Substitutions in an antibody Fv modelled against glutaredoxin

The target was glutaredoxin: MKAVVYSRDNCQWCDRVRQLFKSVDIKYIEYKYGVDYTKQEFQQEFGCDATFPQIQIDNKHIGGCKDTLHYLKTKNLI

The starting Fv, numbered sequentially along each chain, was: VH: EVQLVESGGGLVQPGGSLRLSCATSGYTRLIYAIHWVRQAPGKGLEWVASIEVKKGITNYNQRFKGRFTISLDKSKRTAYLQMNSLRAEDTAVYYCASENLTGMEYWGQGTLVTVSS VL: DIQMTQSPSSLSASVGDRVTITCRASQSVNDEDIDGLHWYQQKPGKAPKVLISYADDLQSGVPSRFSGSGSGTDFTLTISSLQPEDFATYYCQHSYGGRATFGQGTKVEIK

Backbone model:
């Protein structure tokens, strides 16, 4: 199981997702706003109202931090 | 699941000190932070302090003006609350609680601290 | 820190009644469309138990008669049909980056 995290600086939910993935041994690649992508690219990919973070697991878009928590619960990984 | 056990409570005179311990066991990998929360007799819950398990970042309720210090010994899986300059109003049951993904999910049974002459 | 004010401070109700408890934050607790607001139940002599996380997520093993709603500054815990075992004190709690703040609590007594 591999994840991708689209994050920004000063983001408590980004930190929660990083710690969640480390705690359950899910490897992830992280792309940071302002370093790896622009606001326009983020909104084009995830929508104009998209929030941080955005998570993909095994090439499926899961959503934000709360959505990731629910997804992992349904998979019995937490 | 996680289990927490507090210890170190007791009777102490005003101006005295105590160190509380919170031993954790079970599946502790999901713990984001350990908290101390107190409850005076007949009163509500009051958050005291926290420590993030991985980063060691500490946070304190400003009402205690640095009289209390939280720490964590990862090798013993034990958090501590050092309480100094104790006052009568510090009399309470002190809980430790583990914060995970859904809030403070696991709590200990509490340890009573009584500050009285 | 954000202050949390619960209303009412206490209430008496009959078994079967619908009970509503409110929690108001001194400023918005919404961050990136997530409300870091949780509800706890505490029975006399026991440690608190988390009922609802993130405003509306019912925890496993919690009866479906409990529900949470609201966003931003105003939150509600609802018990749709009060049962004898629901006699307890209820707390809302805001968390942010390892910090926490509890409301003053609401004591629910059964007539």

All structures and binding changes described here were predicted by computation, and none was checked by measurement.

The first mutant carried light D57G, in CDR-L2. The aspartate had formed a salt bridge with target K66 and rested against H70 with a hydrogen bond. The substitution was predicted to weaken the interaction greatly, and the starting design remained the baseline. No reliable pose emerged. Glycine probably gave up the polar contacts with this target helix while making the loop more flexible.

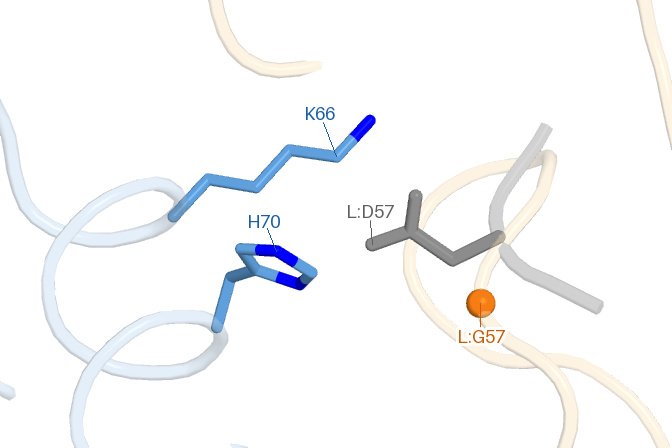
Light D57G with target K66 and H70, showing the old side chain in gray, the new in orange and target residues in blue. Each close-up shows one of several predicted models, with close polar atoms joined by dashes; the discussion ignores those that don't recur across predictions.

Heavy L101E, in CDR-H3, replaced a leucine that lay against target L20, L69 and I78. The modelled complex seemed more tightly bound, and this mutant became the baseline. The glutamate touched only L69, and heavy R29 lost its bonds to target S23 and D25. These contacts did not explain the gain.

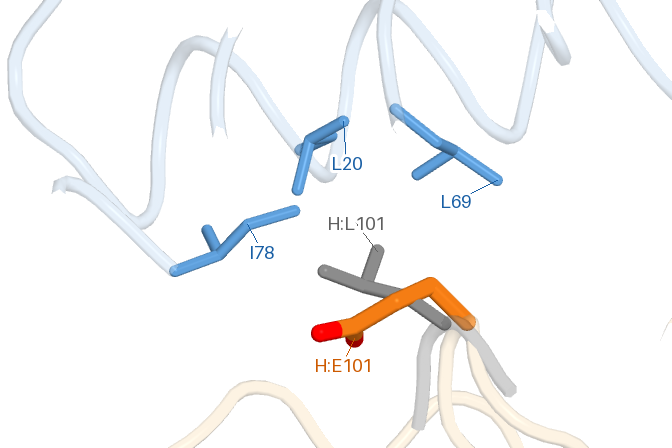
Heavy L101E with target L20, L69 and I78.

Light I34Y and light Y54N were tried together. I34, in CDR-L1, had touched target W13, C65 and K66. Y54, in CDR-L2, had touched W13, K66 and L69 and made a backbone hydrogen bond with K66. Predicted binding dropped sharply, and the pair was discarded. Y34 reached W13, C65 and L69, but N54 only grazed K66. The pose shifted, and light D31 lost its hydrogen bonds to target Q12 and W13. The new tyrosine apparently could not stand in for the old, although neither substitution could be blamed alone.

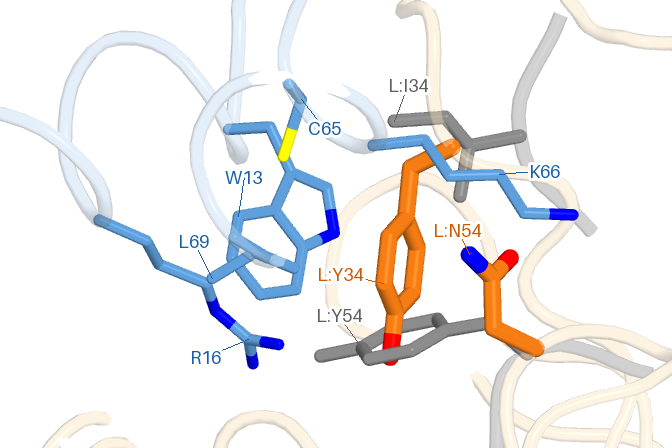
Light I34Y and Y54N with target W13, R16, C65, K66 and L69.

Light D57P replaced the aspartate that, in this baseline, leaned on target H70 and hydrogen-bonded to it. The mutant was expected to bind far more loosely and was not kept. It had no dependable pose. Proline, like glycine, cannot supply the side-chain hydrogen bond, and its ring may also have strained the loop.

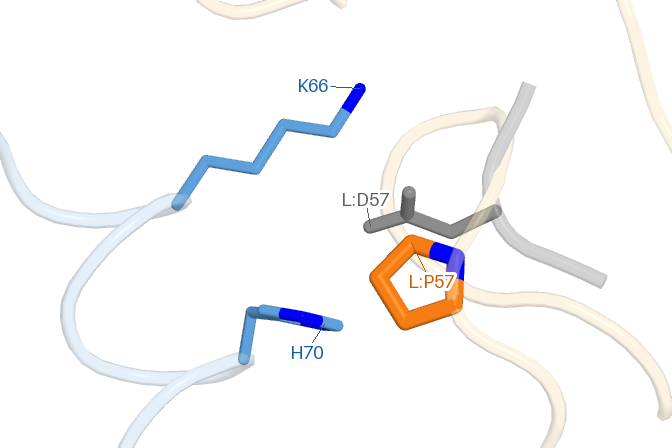
Light D57P with target K66 and H70.

Light Y54D exchanged the ring lying against target W13, K66 and L69 for a short acid. The predicted interaction was much weaker, so the baseline stood. The binder could not be placed with confidence. A negative charge might seem suited to K66, but it probably could not replace the broad nonpolar face of tyrosine.

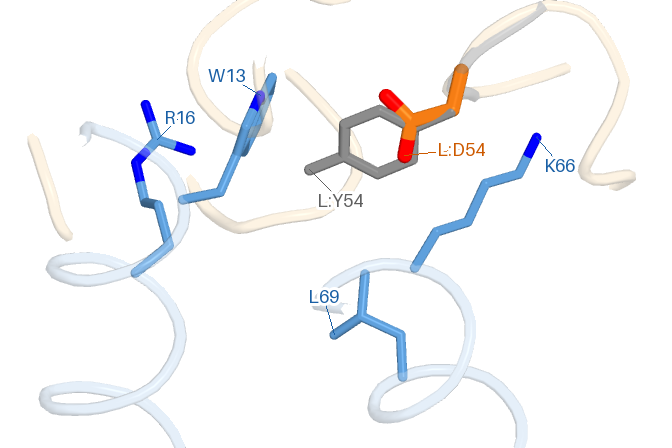
Light Y54D, laid onto the earlier design's pose, with target W13, R16, K66 and L69.

The next mutant combined heavy E101F, at the glutamate touching target L69, with light Y54D, again removing the ring beside target W13, K66 and L69. The complex seemed far more loosely bound in the model, and both substitutions were dropped. No trustworthy pose was found. Since Y54D had done the same alone, this revealed little about phenylalanine at heavy 101.

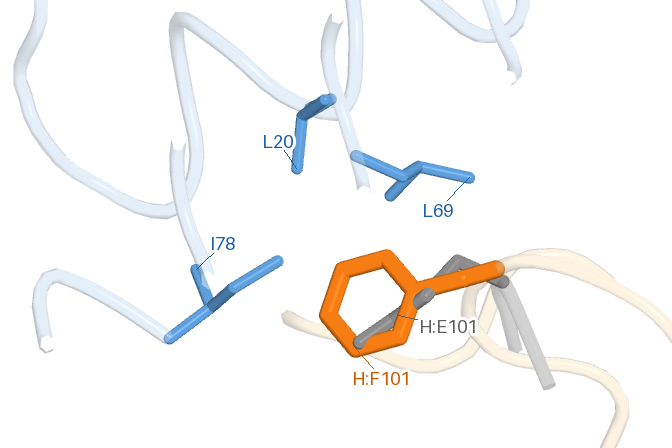
Heavy E101F with target L20, L69 and I78.

Light S95E, in CDR-L3, changed a serine that had no consistent contact with the target. Binding rose, according to the model, and the substitution joined heavy L101E in the baseline. The glutamate lay against target W13 and formed a salt bridge with R16. Light Y54 also gained a hydrogen bond to R16 and heavy E101 reached target L20, although heavy K55 lost its salt bridge to target D15. The longer side chain probably helped by spanning a gap, offering its methylenes to the tryptophan and its charge to the arginine.

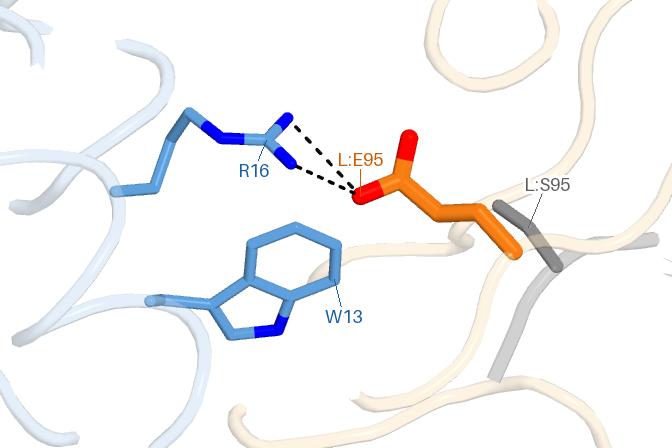
Light S95E with target W13 and R16.

Light Y54H put a smaller ring in place of the tyrosine, which now hydrogen-bonded to target R16 as well as touching W13, K66 and L69. The mutant was predicted to bind much more loosely and was set aside. Histidine kept the W13 contact and the backbone bond with K66, but lost the R16 bond and the packing against K66 and L69. Aromatic character alone thus seemed insufficient without the size and hydroxyl of tyrosine.

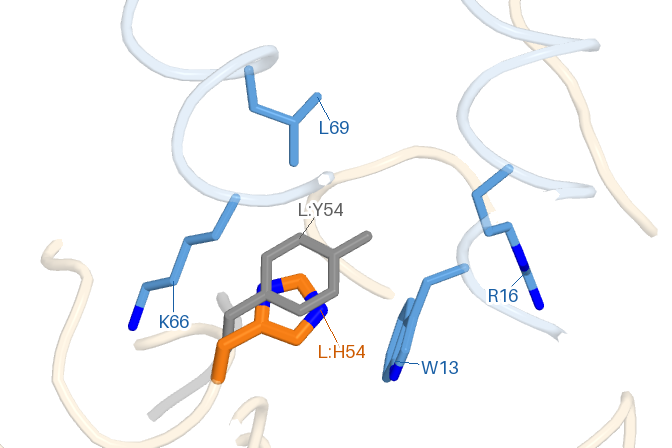
Light Y54H with target W13, R16, K66 and L69.

Light D57L replaced the hydrogen-bonding partner of target H70 with a nonpolar residue of similar size. It weakened the predicted interaction, though less severely than glycine or proline had, and was not adopted. Leucine left H70 and settled against target K66. That packing may have partly offset the loss, but all the replacements tried here pointed to the value of the polar contact with H70.

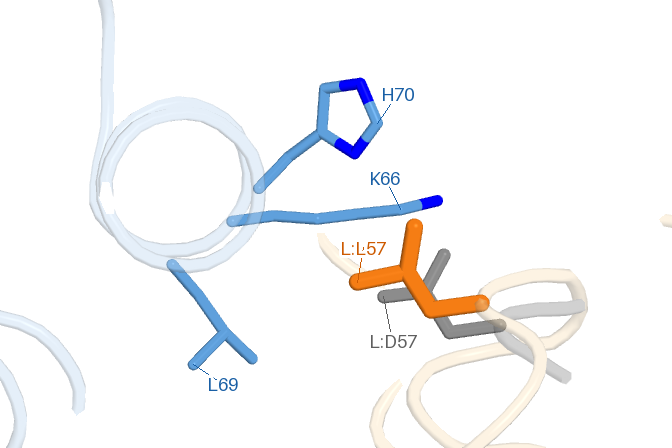
Light D57L with target K66, L69 and H70.

Light N30D added a charge to CDR-L1 at a residue with no lasting target contact. The modelled complex seemed much more loosely bound, and the baseline was retained. D30 made no lasting contact either, but its neighbours changed partners. Light D33 engaged target F52, G64 and C65, while light D31 lost its hydrogen bonds to target Q12 and W13. Another acid beside light D31, E32 and D33 may have rearranged the loop through repulsion.

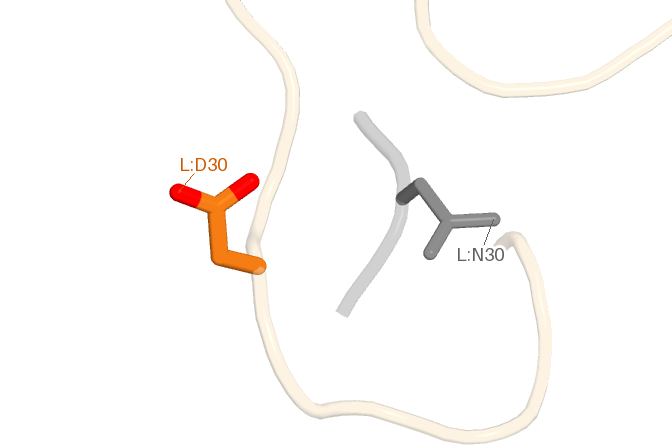
Light N30D, with the old binder laid onto the new pose and no target residue close enough to be drawn.

Light I34A shortened the side chain nestled against target W13, C65 and K66. Computed binding fell steeply, and isoleucine was kept. The mutant had no convincing pose. A methyl group probably left too much of this largely nonpolar site unfilled.

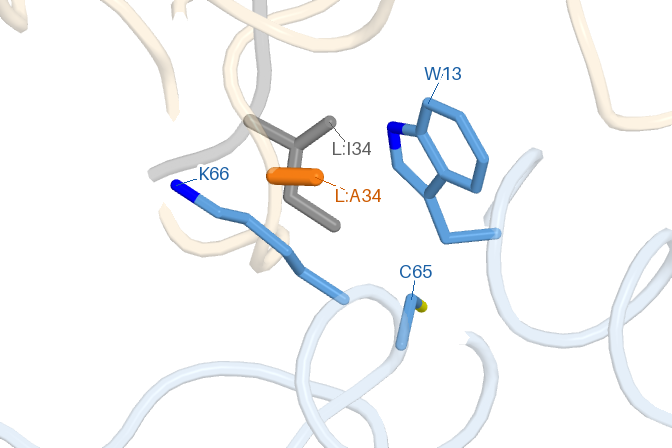
Light I34A with target W13, C65 and K66.

Light D31E lengthened a CDR-L1 residue that hydrogen-bonded to target Q12 and made a backbone hydrogen bond with W13. The mutant was expected to bind far more loosely and was discarded. Glutamate preserved both bonds and added packing against Q12, so the local contacts did not explain the loss. Farther away, heavy L30 left target S23 and heavy E101 left target L20, suggesting that the extra methylene altered how the Fv sat.

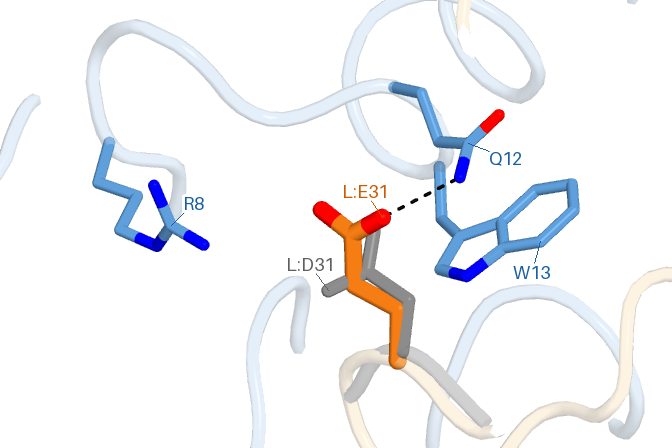
Light D31E with target R8, Q12 and W13.

Heavy E101V replaced a glutamate that by then touched target L20, L69 and I78. The predicted interaction weakened greatly, and glutamate stayed. Valine kept L20 and L69 but not I78. Heavy L30 lost target S23, while heavy Y27 and R29 gained bonds to target S23 and D25, respectively. Valine may have been too short, and since glutamate had also outperformed leucine, nonpolar neighbours evidently did not guarantee a preference for a nonpolar side chain.

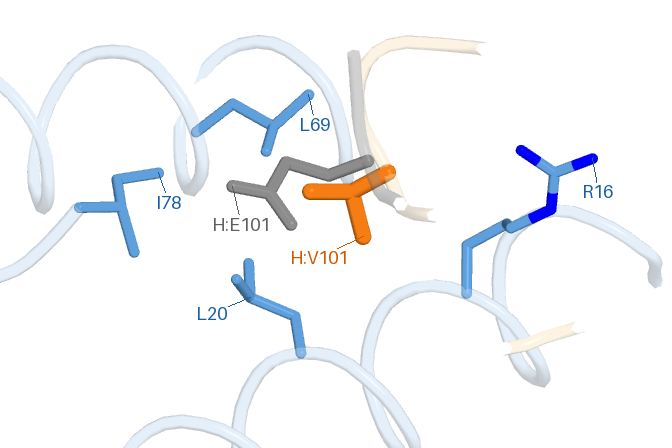
Heavy E101V with target R16, L20, L69 and I78.

Heavy L30F, in CDR-H1, enlarged a residue resting on target S23. The complex seemed far more loosely bound in the model, so the baseline was unchanged. Phenylalanine touched both Q19 and S23, and salt bridges returned between heavy K55 and target D15 and between light D57 and target K66. However, heavy E101 lost target L20, light I34 lost target C65, and light E95 lost target W13. Bulk at the edge may have loosened the packing at the centre.

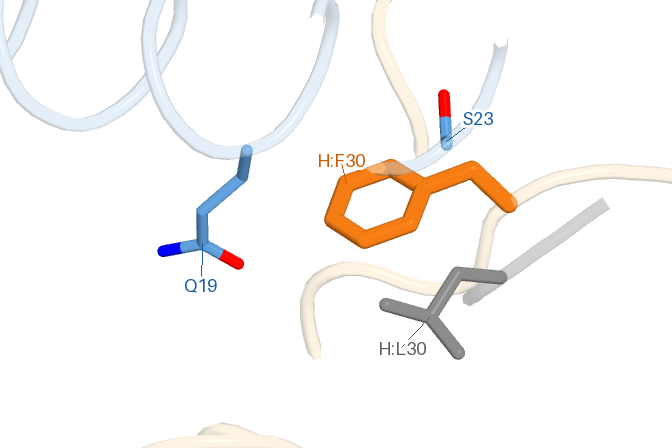
Heavy L30F with target Q19 and S23.

Heavy T102I and light G97N were introduced together. T102, in CDR-H3, had no persistent target contact, while G97, in CDR-L3, made a backbone hydrogen bond with target Q12. Predicted binding rose, and both substitutions entered the baseline. I102 likewise made no persistent contact, N97 kept the backbone bond, and light E32 stopped packing against target W13. The contacts did not account for the gain, and neither substitution could be credited separately.

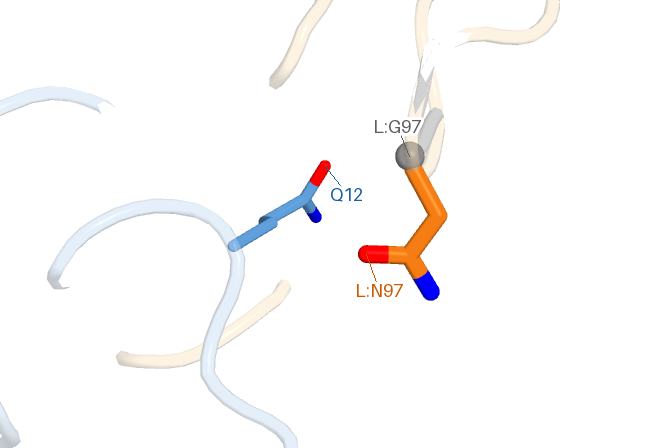
Light G97N with target Q12.

Light G36M was paired with light D57L. G36, in CDR-L1, had only brushed target W13, and D57 had lain against target H70 with a hydrogen bond. The mutant was predicted to bind much more loosely and was not kept. No reliable pose emerged. D57L alone had been less damaging on an earlier baseline, so methionine may have added crowding near W13, though it was never tested alone.

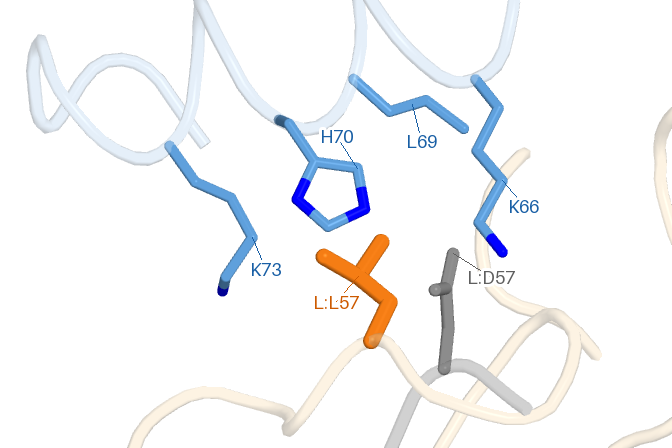
Light D57L with target K66, L69, H70 and K73.

The best design carried heavy L101E and T102I with light S95E and G97N. It had a confidently modelled interface and was predicted to bind far more tightly than the starting Fv.

Its sequence was: VH: EVQLVESGGGLVQPGGSLRLSCATSGYTRLIYAIHWVRQAPGKGLEWVASIEVKKGITNYNQRFKGRFTISLDKSKRTAYLQMNSLRAEDTAVYYCASENEIGMEYWGQGTLVTVSS VL: DIQMTQSPSSLSASVGDRVTITCRASQSVNDEDIDGLHWYQQKPGKAPKVLISYADDLQSGVPSRFSGSGSGTDFTLTISSLQPEDFATYYCQHEYNGRATFGQGTKVEIK

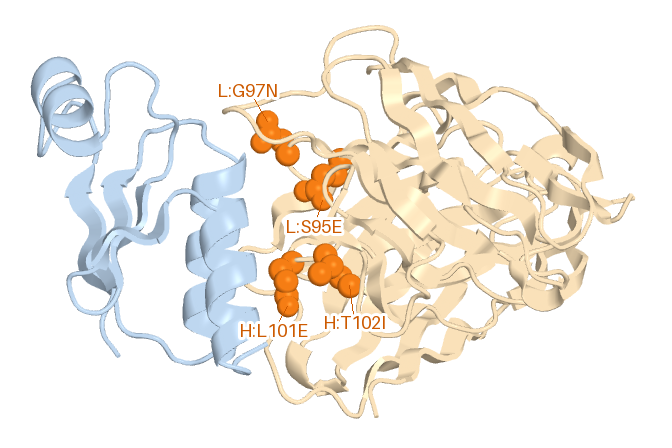
The final complex, with the target in pale blue, the binder in pale orange and the side chains that differ from the start as orange spheres.

The predictions favored an interface centred on target W13 and the helix bearing C65, K66, L69 and H70, covered by isoleucine at light 34 and tyrosine at light 54. Acidic residues surrounded this core. Light E95 and heavy E99 paired with target R16, light E32 with R8, and light D56 with K66, although only E95 among these was tested. Short aspartates were preferred at light 57, facing target H70, and light 31, facing target Q12. On the heavy chain, the predictions favored glutamate at 101, beside target L20 and L69, and leucine over phenylalanine at 30. Heavy I102 and light N97 were supported only as a pair.

The predictions disfavored shrinking light 34 or 54, giving up the hydrogen bond from light 57, lengthening light 31, adding an acid at light 30, and adding bulk at heavy 30. They favored a new acid where it could reach a target arginine while leaving the packing around W13 intact.